Researcher: The target is the small ribosomal subunit protein bS20c from red algae (Rhodophyta).

Target sequence: MAKNLSAIKRIKTSERNRLINRKYKSVVKTLTKRCLMNIENLENSNLNDVQLSISQVYSKIDKAIKKGAFHPNTGARKKARLARIFAYAQKQQN

Starting nanobody, numbered sequentially rather than by an antibody scheme: EVQLVESGGGVVQPGGSLRLSCVASRIDVSEYGLAWYRQTPGNQRDWLATIYFEDYRNYADSVKGRFTVSRDNAKNTVYLQMNSLRPEDTALYYCRDFLGKYWGQGTLVTVSS

A model of the two together, with the target as the first chain:
């Protein structure tokens, strides 16, 4: 009885963690795609809106790290790449 | 300066397929990405698809499901696989570096019977 309940609890916890990770990864992916599209159209965009979309990605990455969906190093690399691309896009404007 | 060379255009029947290539120099396509556009006479260039870092991809609604963008990092090349081609896909196709103003010379695709 007790061993069976403990195994059932571990299975349910693992399933919940998988769903949480999938949800956070999906949201980060969607926000990143939108952000990249905004950066791509920087010359025709409001700079504040582009910066807001970057901030939204950063915020969601941070939440995903807190929930265990990303390792902190993975999150840092994703943020750094997005910042580099934004800096490159701004340089091309001038 | 960034250099982009498109190839793979040609004449194809409706319903057919073509794969276009864009070879890039002086930009790392794995880090920055490339976009595909097309142009008909007298019109502005229309965006079709972009591939970004980590293989994020965006498509215009008009080609979603028929066109697929992909990349070969070893060749610094981006591809546009075009399936189920229609006469309205007839155009000069260009690649563009994702973030800059550099364009290739274009490759012509003609879809007719």
């Amino acid at each position: 009885m007790a061993k069976n309940l403990s195994a059932i609890k571990r299975i349910k916890t693992s399933e919940r963690n998988r769903l949480i990770n999938r949800k956070y990864k999906s949201v980060v992916k969607t926000l990143t795609k939108r952000c990249l599209m905004n950066i791509e159209n920087l010359e025709n965009s409001n700079l504040n809106d582009v910066q807001l979309s970057i901030s939204q990605v950063y915020s969601k990455i941070d939440k995903a790290i807190k929930k265990g969906a990303f390792h902190p190093n993975t999150g840092a690399r994703k943020k750094a790449r997005l910042a580099r691309i934004f800096a490159y896009a701004q340089k091309q404007q001038n | 300066e960034v250099q982009l060379v498109e190839s793979g255009g040609g004449v194809v029947q409706p319903g057919g397929s073509l794969r276009l290539s864009c070879v890039a120099s002086r930009i790392d396509v794995s880090e920055y990405g490339l976009a595909w556009y097309r142009q008909t006479p007298g019109n502005q260039r229309d965006w079709l698809a972009t591939i970004y870092f980590e293989d994020y991809r965006n498509y215009a609604d008009s080609v979603k499901g028929r066109f697929t963008v992909s990349r070969d990092n070893a060749k610094n090349t981006v591809y546009l696989q075009m399936n189920s081609l229609r006469p309205e896909d007839t155009a000069l196709y260009y690649c563009r570096d994702f973030l800059g103003k550099y364009w290739g010379q274009g490759t012509l695709v003609t879809v007719s019977s």

Modeller: Every structure and outcome here is computed, with no laboratory measurement behind it.

Researcher: What happens if we change the binder's threonine 50 to serine, in CDR2?

Modeller: Predicted binding is about the same, so the starting design remains the template, our best so far. Serine keeps the hydrogen bond to the target's Glu40 but loses threonine's packing against it, and the binder's Leu99 loses contact with target Ile39. The hydroxyl seems to matter more than the methyl group.

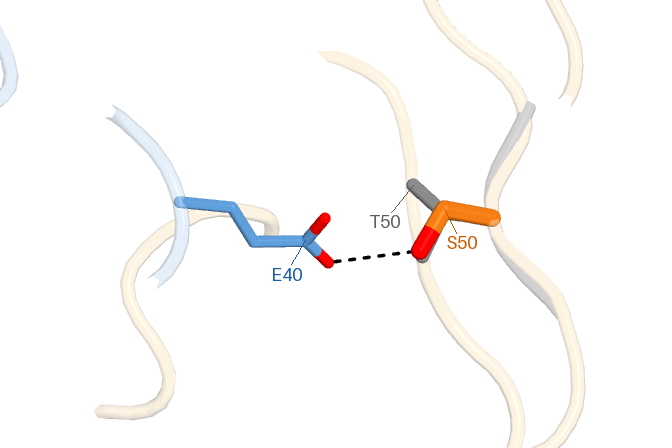
Threonine 50 to serine beside target Glu40, with the old side chain gray, the new one orange and target residues blue. The close-ups each come from a single predicted structure, whose polar contacts are dashed; only those that persist from model to model count as bonds in the text.

Researcher: And tyrosine 52 to aspartate, in the same loop?

Modeller: That is a large predicted loss. Tyr52 rests against the target's Leu36 and Glu40 and hydrogen-bonds to Glu40. The aspartate variant has no reliably predicted placement, but removing the ring and bringing a negative charge near a glutamate are both plausible causes.

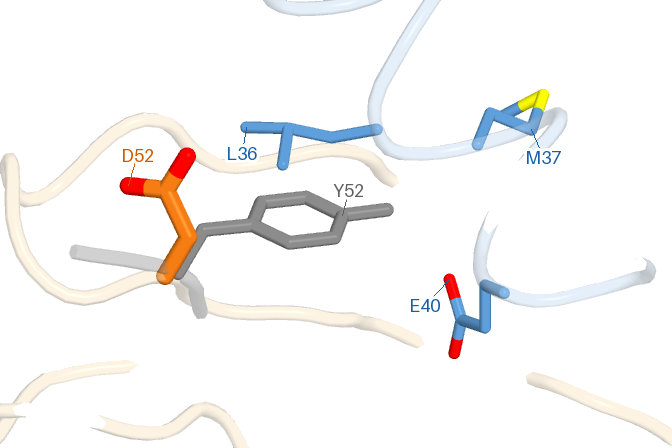
Tyrosine 52 to aspartate, laid onto the template's pose, with target Leu36, Met37 and Glu40.

Researcher: In CDR1, what about isoleucine 27 to alanine?

Modeller: Computed binding hardly moves, and the template stays. Ile27 lies against the target's Tyr88, whereas alanine makes no consistent contact. The binder's Tyr32 also loses its packing on Tyr88, so these contacts appear dispensable here.

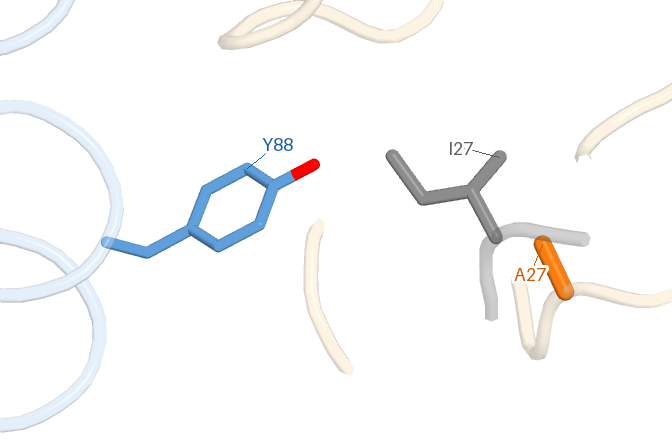
Isoleucine 27 to alanine, with target Tyr88.

Researcher: Suppose we change asparagine 58 to lysine in CDR2 and tyrosine 102 to methionine in CDR3.

Modeller: This candidate is expected to be a weaker binder. Asn58 hydrogen-bonds to the backbone of target Lys33 and sits against Met37, while Tyr102 only grazes target Gln92. Position 58 has more to lose, but the new binding arrangement is uncertain and the pair doesn't separate the two effects.

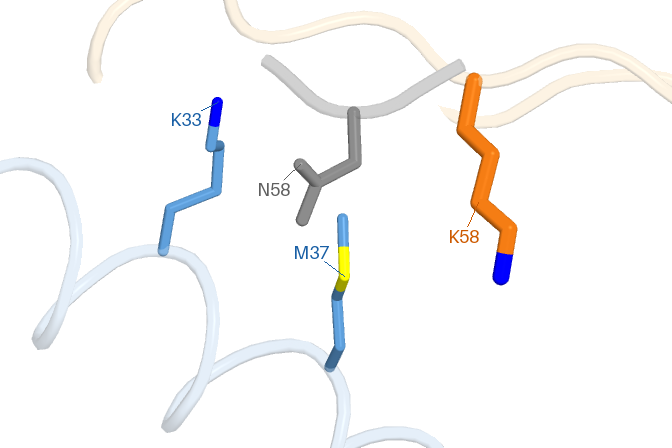
Asparagine 58 to lysine, one of the two changes, with target Lys33 and Met37.

Researcher: What does asparagine 58 to isoleucine do alone?

Modeller: Computed binding goes down. Isoleucine packs against the target's Lys33 and Met37, but its hydrocarbon side chain cannot hydrogen-bond to the Lys33 backbone. The binder's Glu54 also loses its salt bridge to target Arg81. Nonpolar contact apparently doesn't replace what the amide provides.

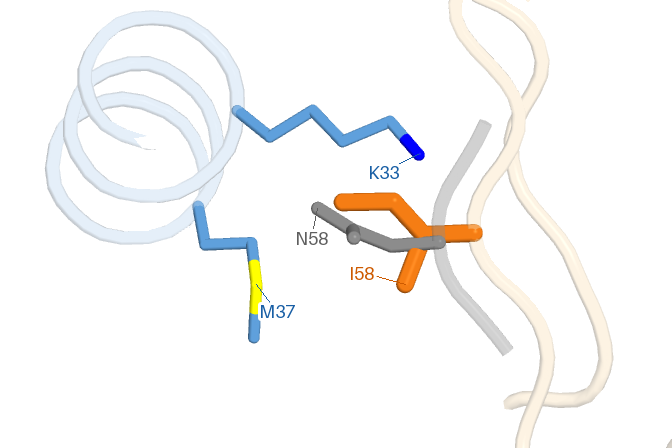
Asparagine 58 to isoleucine, with target Lys33 and Met37.

Researcher: How does threonine 50 to glycine fare?

Modeller: The modelled interaction gets weaker. Without a side chain, position 50 loses both its packing and its hydrogen bond with target Glu40. Since serine keeps that bond and is tolerated, the hydroxyl is probably the useful part, though glycine may also loosen the backbone.

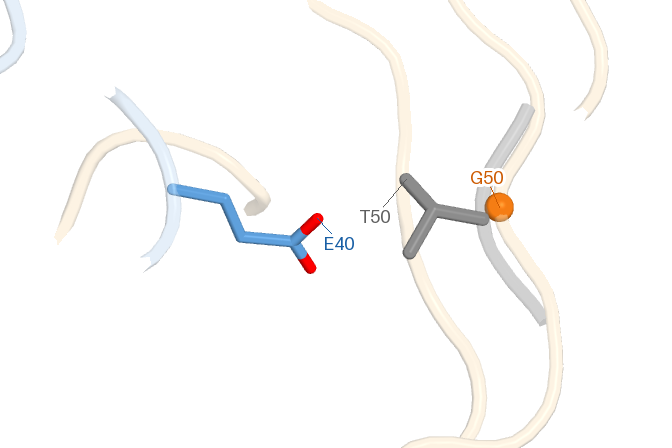
Threonine 50 to glycine, with target Glu40.

Researcher: What about arginine 57 to valine, in CDR2?

Modeller: Predicted binding is essentially unchanged, so we keep the template. Position 57 hydrogen-bonds to target Lys33 through its own backbone, which valine does just as arginine does. That would explain why its size and charge count for little.

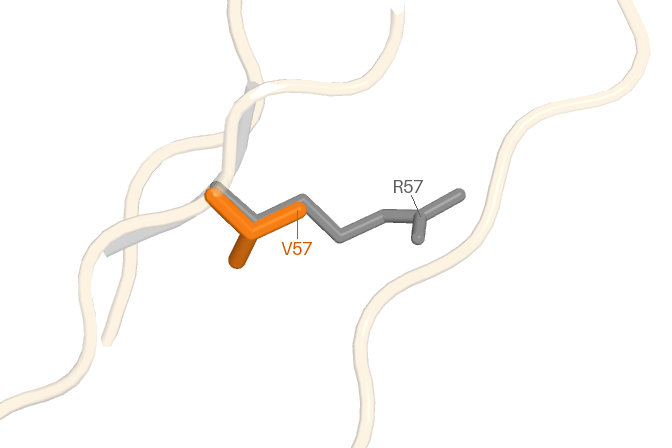
Arginine 57 to valine, with no target residue close enough to be drawn.

Researcher: In CDR3, what comes of leucine 99 to methionine?

Modeller: Predicted binding is stronger, and this candidate becomes the template. Leucine contacts the target's Ile39, Tyr88 and Ala89. Methionine keeps the last two, leaves Ile39 and reaches Glu40 and Gln92. Meanwhile the binder's Phe98 picks up target Ile39, and its Tyr32 picks up target Arg84. A longer, unbranched side chain may fit better between these target helices and let its neighbors settle.

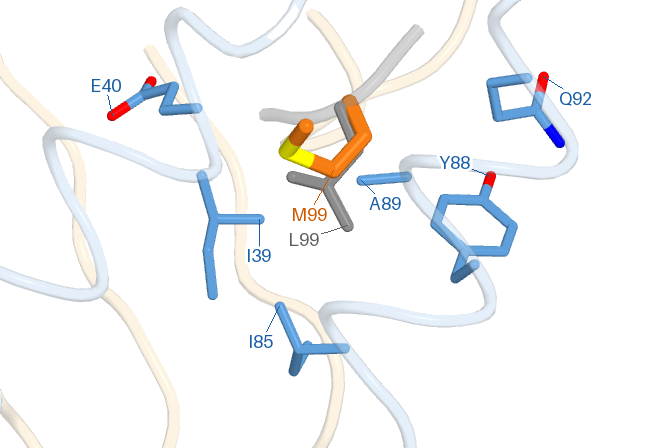
Leucine 99 to methionine, with target Ile39, Glu40, Ile85, Tyr88, Ala89 and Gln92.

Researcher: What if we combine phenylalanine 53 to tyrosine with arginine 57 to isoleucine, both in CDR2?

Modeller: The pair gives a predicted gain, and both changes join Met99 in the template. Like phenylalanine, Tyr53 lies against the target's Leu36, Arg81 and Ile85, though contact with Leu82 drops out in this comparison. Ile57 keeps the backbone hydrogen bond to target Lys33. No new contact explains the gain, and neither change can be credited alone.

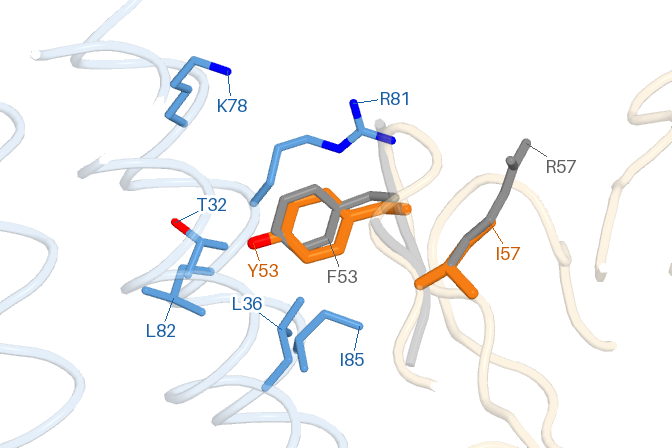
Phenylalanine 53 to tyrosine and arginine 57 to isoleucine, with target Thr32, Leu36, Lys78, Arg81, Leu82 and Ile85.

Researcher: How about isoleucine 27 to phenylalanine together with tyrosine 52 to proline?

Modeller: Computed binding goes down sharply, and the candidate has no dependable placement on the target. In this template Ile27 only brushes target Tyr88, while Tyr52 still packs against Leu36 and Glu40 and bonds to the latter. Proline removes that ring and hydroxyl and constrains the backbone. It is the likelier cause, given the aspartate result, but this pair cannot establish that.

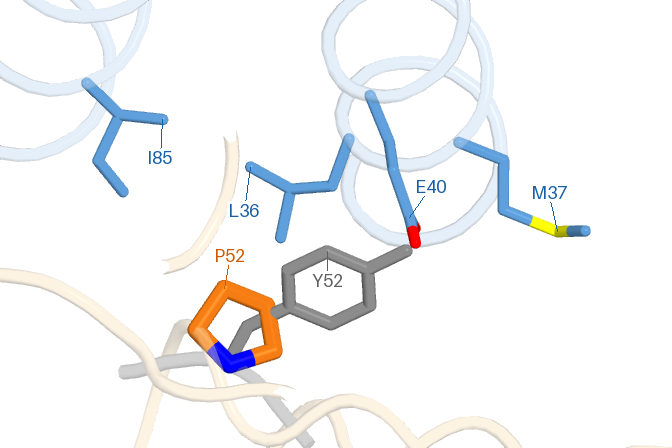
Tyrosine 52 to proline, one of the two changes, with target Leu36, Met37, Glu40 and Ile85.

Researcher: What happens with tyrosine 56 to aspartate, in CDR2?

Modeller: The modelled interaction gets much weaker. Tyr56 lies along a target helix, covering Lys29, Thr32, Lys33 and Leu36. Aspartate offers only a salt bridge to Lys29. The binder's Asn58 also loses its bond to the Lys33 backbone, and its Phe98 trades target Ile39 for Leu36. One charge pair seems a poor substitute for the ring's broad surface.

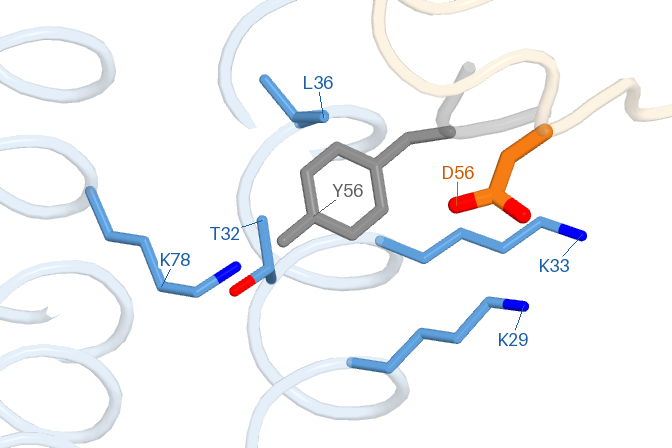
Tyrosine 56 to aspartate, with target Lys29, Thr32, Lys33, Leu36 and Lys78.

Researcher: And tyrosine 32 to phenylalanine, in CDR1?

Modeller: There is no appreciable predicted gain or loss, and the template keeps tyrosine. Either ring rests against the target's Tyr88, which suggests the hydroxyl adds little at this position.

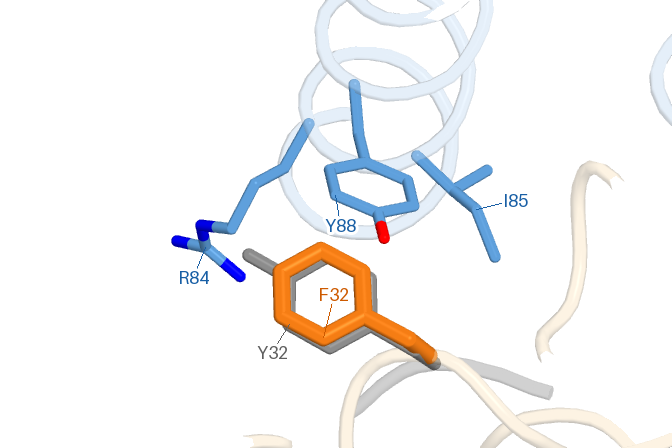
Tyrosine 32 to phenylalanine, with target Arg84, Ile85 and Tyr88.

Researcher: What does arginine 96 to lysine do, at the start of CDR3?

Modeller: Computed binding stays level, so the change isn't kept. Arg96 makes only glancing contact with target Glu43, and lysine makes no lasting contact. Elsewhere, the binder's Glu31 gains a backbone hydrogen bond to target Arg84 and its Met99 packs on target Tyr88, with no evident net benefit.

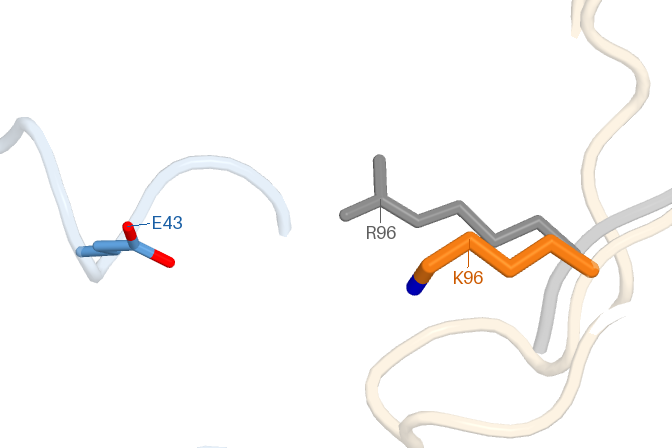
Arginine 96 to lysine, with target Glu43.

Researcher: How does tyrosine 56 to glutamine compare with the template?

Modeller: It is expected to be a much weaker binder. Glutamine only skims the target's Lys29, Thr32, Lys33 and Leu36, where tyrosine packs, and the binder's Asn58 again loses its bond to the Lys33 backbone. Glutamine is neutral, so the common factor with aspartate is probably the missing ring, which may also help hold Asn58 in place.

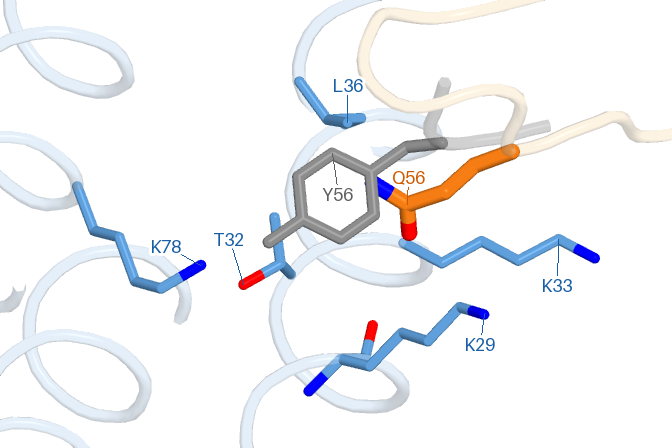
Tyrosine 56 to glutamine, with target Lys29, Thr32, Lys33, Leu36 and Lys78.

Researcher: What about isoleucine 27 to histidine?

Modeller: Predicted binding is much as before, and isoleucine stays. Histidine turns a marginal contact with target Tyr88 into real packing, and the binder's Asp97 now packs there too, but its Phe98 loses target Ile39. Taken with alanine, this suggests that neither more nor less contact from position 27 matters much.

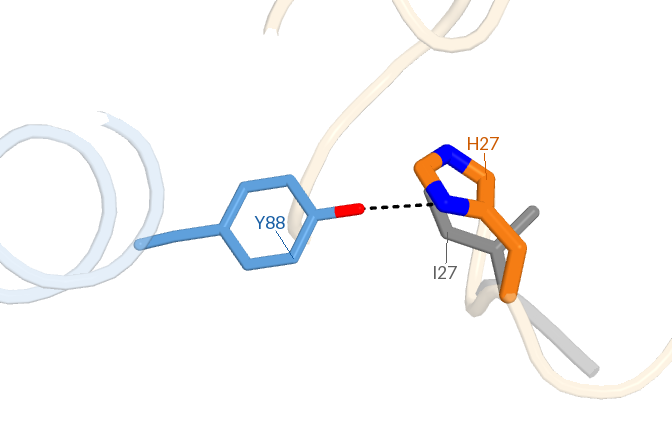
Isoleucine 27 to histidine, with target Tyr88.

Researcher: Suppose we change aspartate 97 to lysine and lysine 101 to serine, both in CDR3.

Modeller: The result is a large predicted loss, with no trustworthy arrangement of the complex. In the template, Asp97 hydrogen-bonds to target Tyr88, while Lys101 hardly reaches target Gln92. Lysine at 97 removes a hydrogen-bond acceptor and reverses the charge, which could disturb the loop, but the effect of Ser101 can't be separated out.

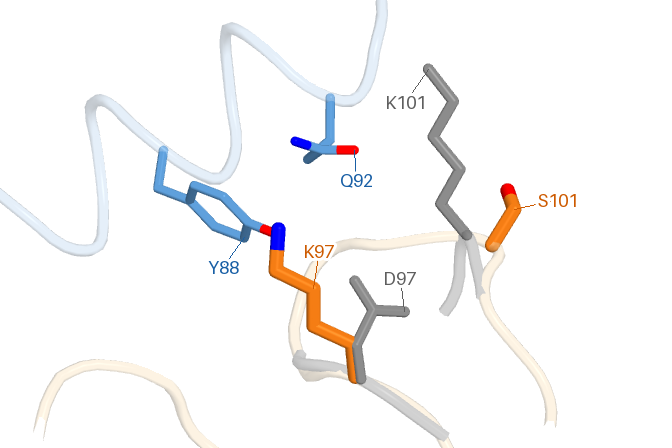
Aspartate 97 to lysine and lysine 101 to serine, laid onto the template's pose, with target Tyr88 and Gln92.

Researcher: What comes of isoleucine 57 to aspartate?

Modeller: The modelled interaction is about as strong as before, so Ile57 remains. Aspartate keeps the backbone hydrogen bond to target Lys33 and adds a salt bridge to it. An exposed charge pair competes with water, which may be why it brings no clear benefit.

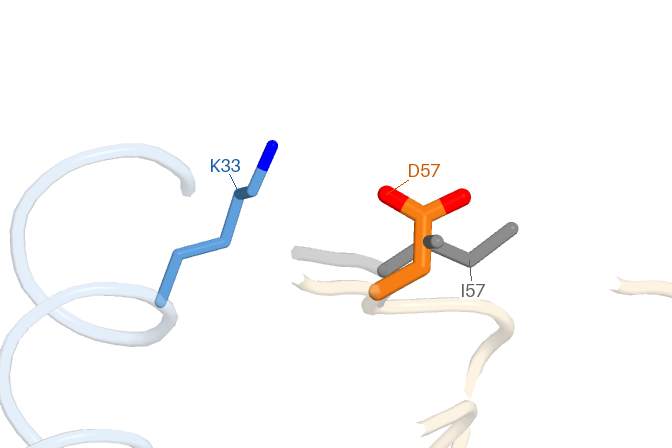
Isoleucine 57 to aspartate, with target Lys33.

Researcher: And asparagine 58 to tyrosine?

Modeller: Predicted binding is far weaker. Tyrosine packs against the target's Lys33 and Met37 and hydrogen-bonds to Glu40, and the binder's Tyr52 gains a bond to the backbone of target Leu36. Yet, as with isoleucine, the bond from position 58 to the Lys33 backbone is gone. That particular bond seems worth more than the added contacts, and the ring's bulk may deepen the loss.

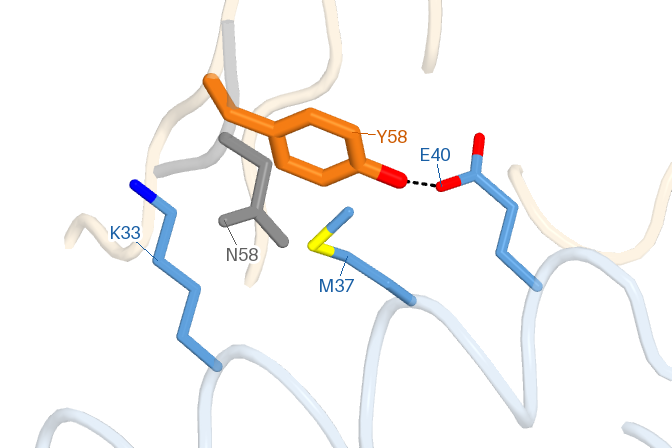
Asparagine 58 to tyrosine, with target Lys33, Met37 and Glu40.

Researcher: In CDR1, what happens with glutamate 31 to lysine?

Modeller: Computed binding goes up, and this candidate becomes the template. Glu31 forms salt bridges with the target's Arg81 and Arg84. Lysine gives up both and packs against Arg84, bringing two positive charges close together. Its long hydrocarbon stem may supply useful contact, but the contacts don't really explain the gain, since charge alone would favor glutamate.

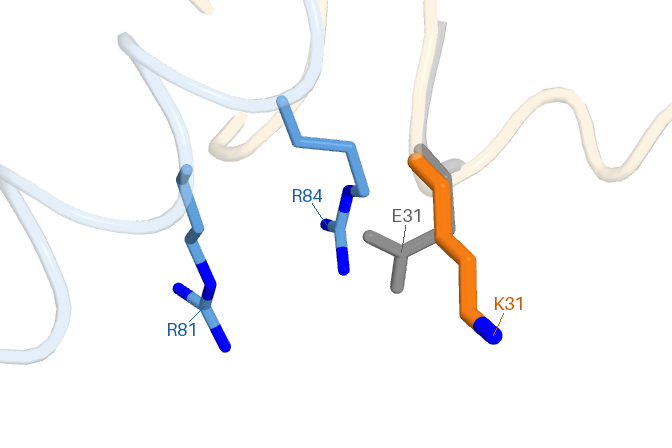
Glutamate 31 to lysine, with target Arg81 and Arg84.

Researcher: Which design comes out best overall?

Modeller: That last template, which is expected to be a much stronger binder than the starting design and has a confidently predicted interface. It carries glutamate 31 to lysine, phenylalanine 53 to tyrosine, arginine 57 to isoleucine and leucine 99 to methionine.

Final sequence: EVQLVESGGGVVQPGGSLRLSCVASRIDVSKYGLAWYRQTPGNQRDWLATIYYEDYINYADSVKGRFTVSRDNAKNTVYLQMNSLRPEDTALYYCRDFMGKYWGQGTLVTVSS

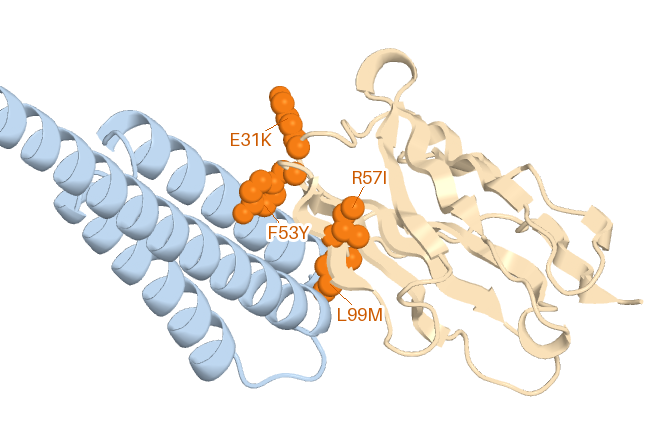
The whole final complex, with the target pale blue, the binder pale orange and the side chains that differ from the start as orange spheres.

Researcher: So what does this target want from a binder?

Modeller: The predictions favor a CDR2 that combines aromatic packing with well-placed hydrogen bonds. Binder Tyr56 covers the target helix from Lys29 to Leu36, and Asn58 bonds to that helix's backbone at Lys33. Tyr52 and a small hydroxyl-bearing residue at 50, threonine or serine, engage target Glu40. Tyr53 lies against the target's Leu36, Arg81, Leu82 and Ile85, though its advantage appears only together with Ile57.

In CDR3, they favor flexible, nonpolar methionine over leucine at 99, reaching the target's Glu40, Ala89 and Gln92. Asp97, bonded to target Tyr88, looks worth keeping, on the evidence of a paired change only. Binder Trp47, Glu54 and Phe98 also contact the target, but no candidate varies them. In CDR1, lysine is favored over glutamate at 31, and either tyrosine or phenylalanine serves at 32. Positions 27 and 57 accept varied side chains, and 96 accepts lysine.

The predictions argue against glycine at 50, giving up the rings at 52 and 56, and replacing Asn58 with isoleucine or tyrosine. They also caution against choosing residues by charge alone: although the target is rich in lysine and arginine, new salt bridges from 56 and 57 bring no predicted gain, while the design improves when position 31 gives up its own.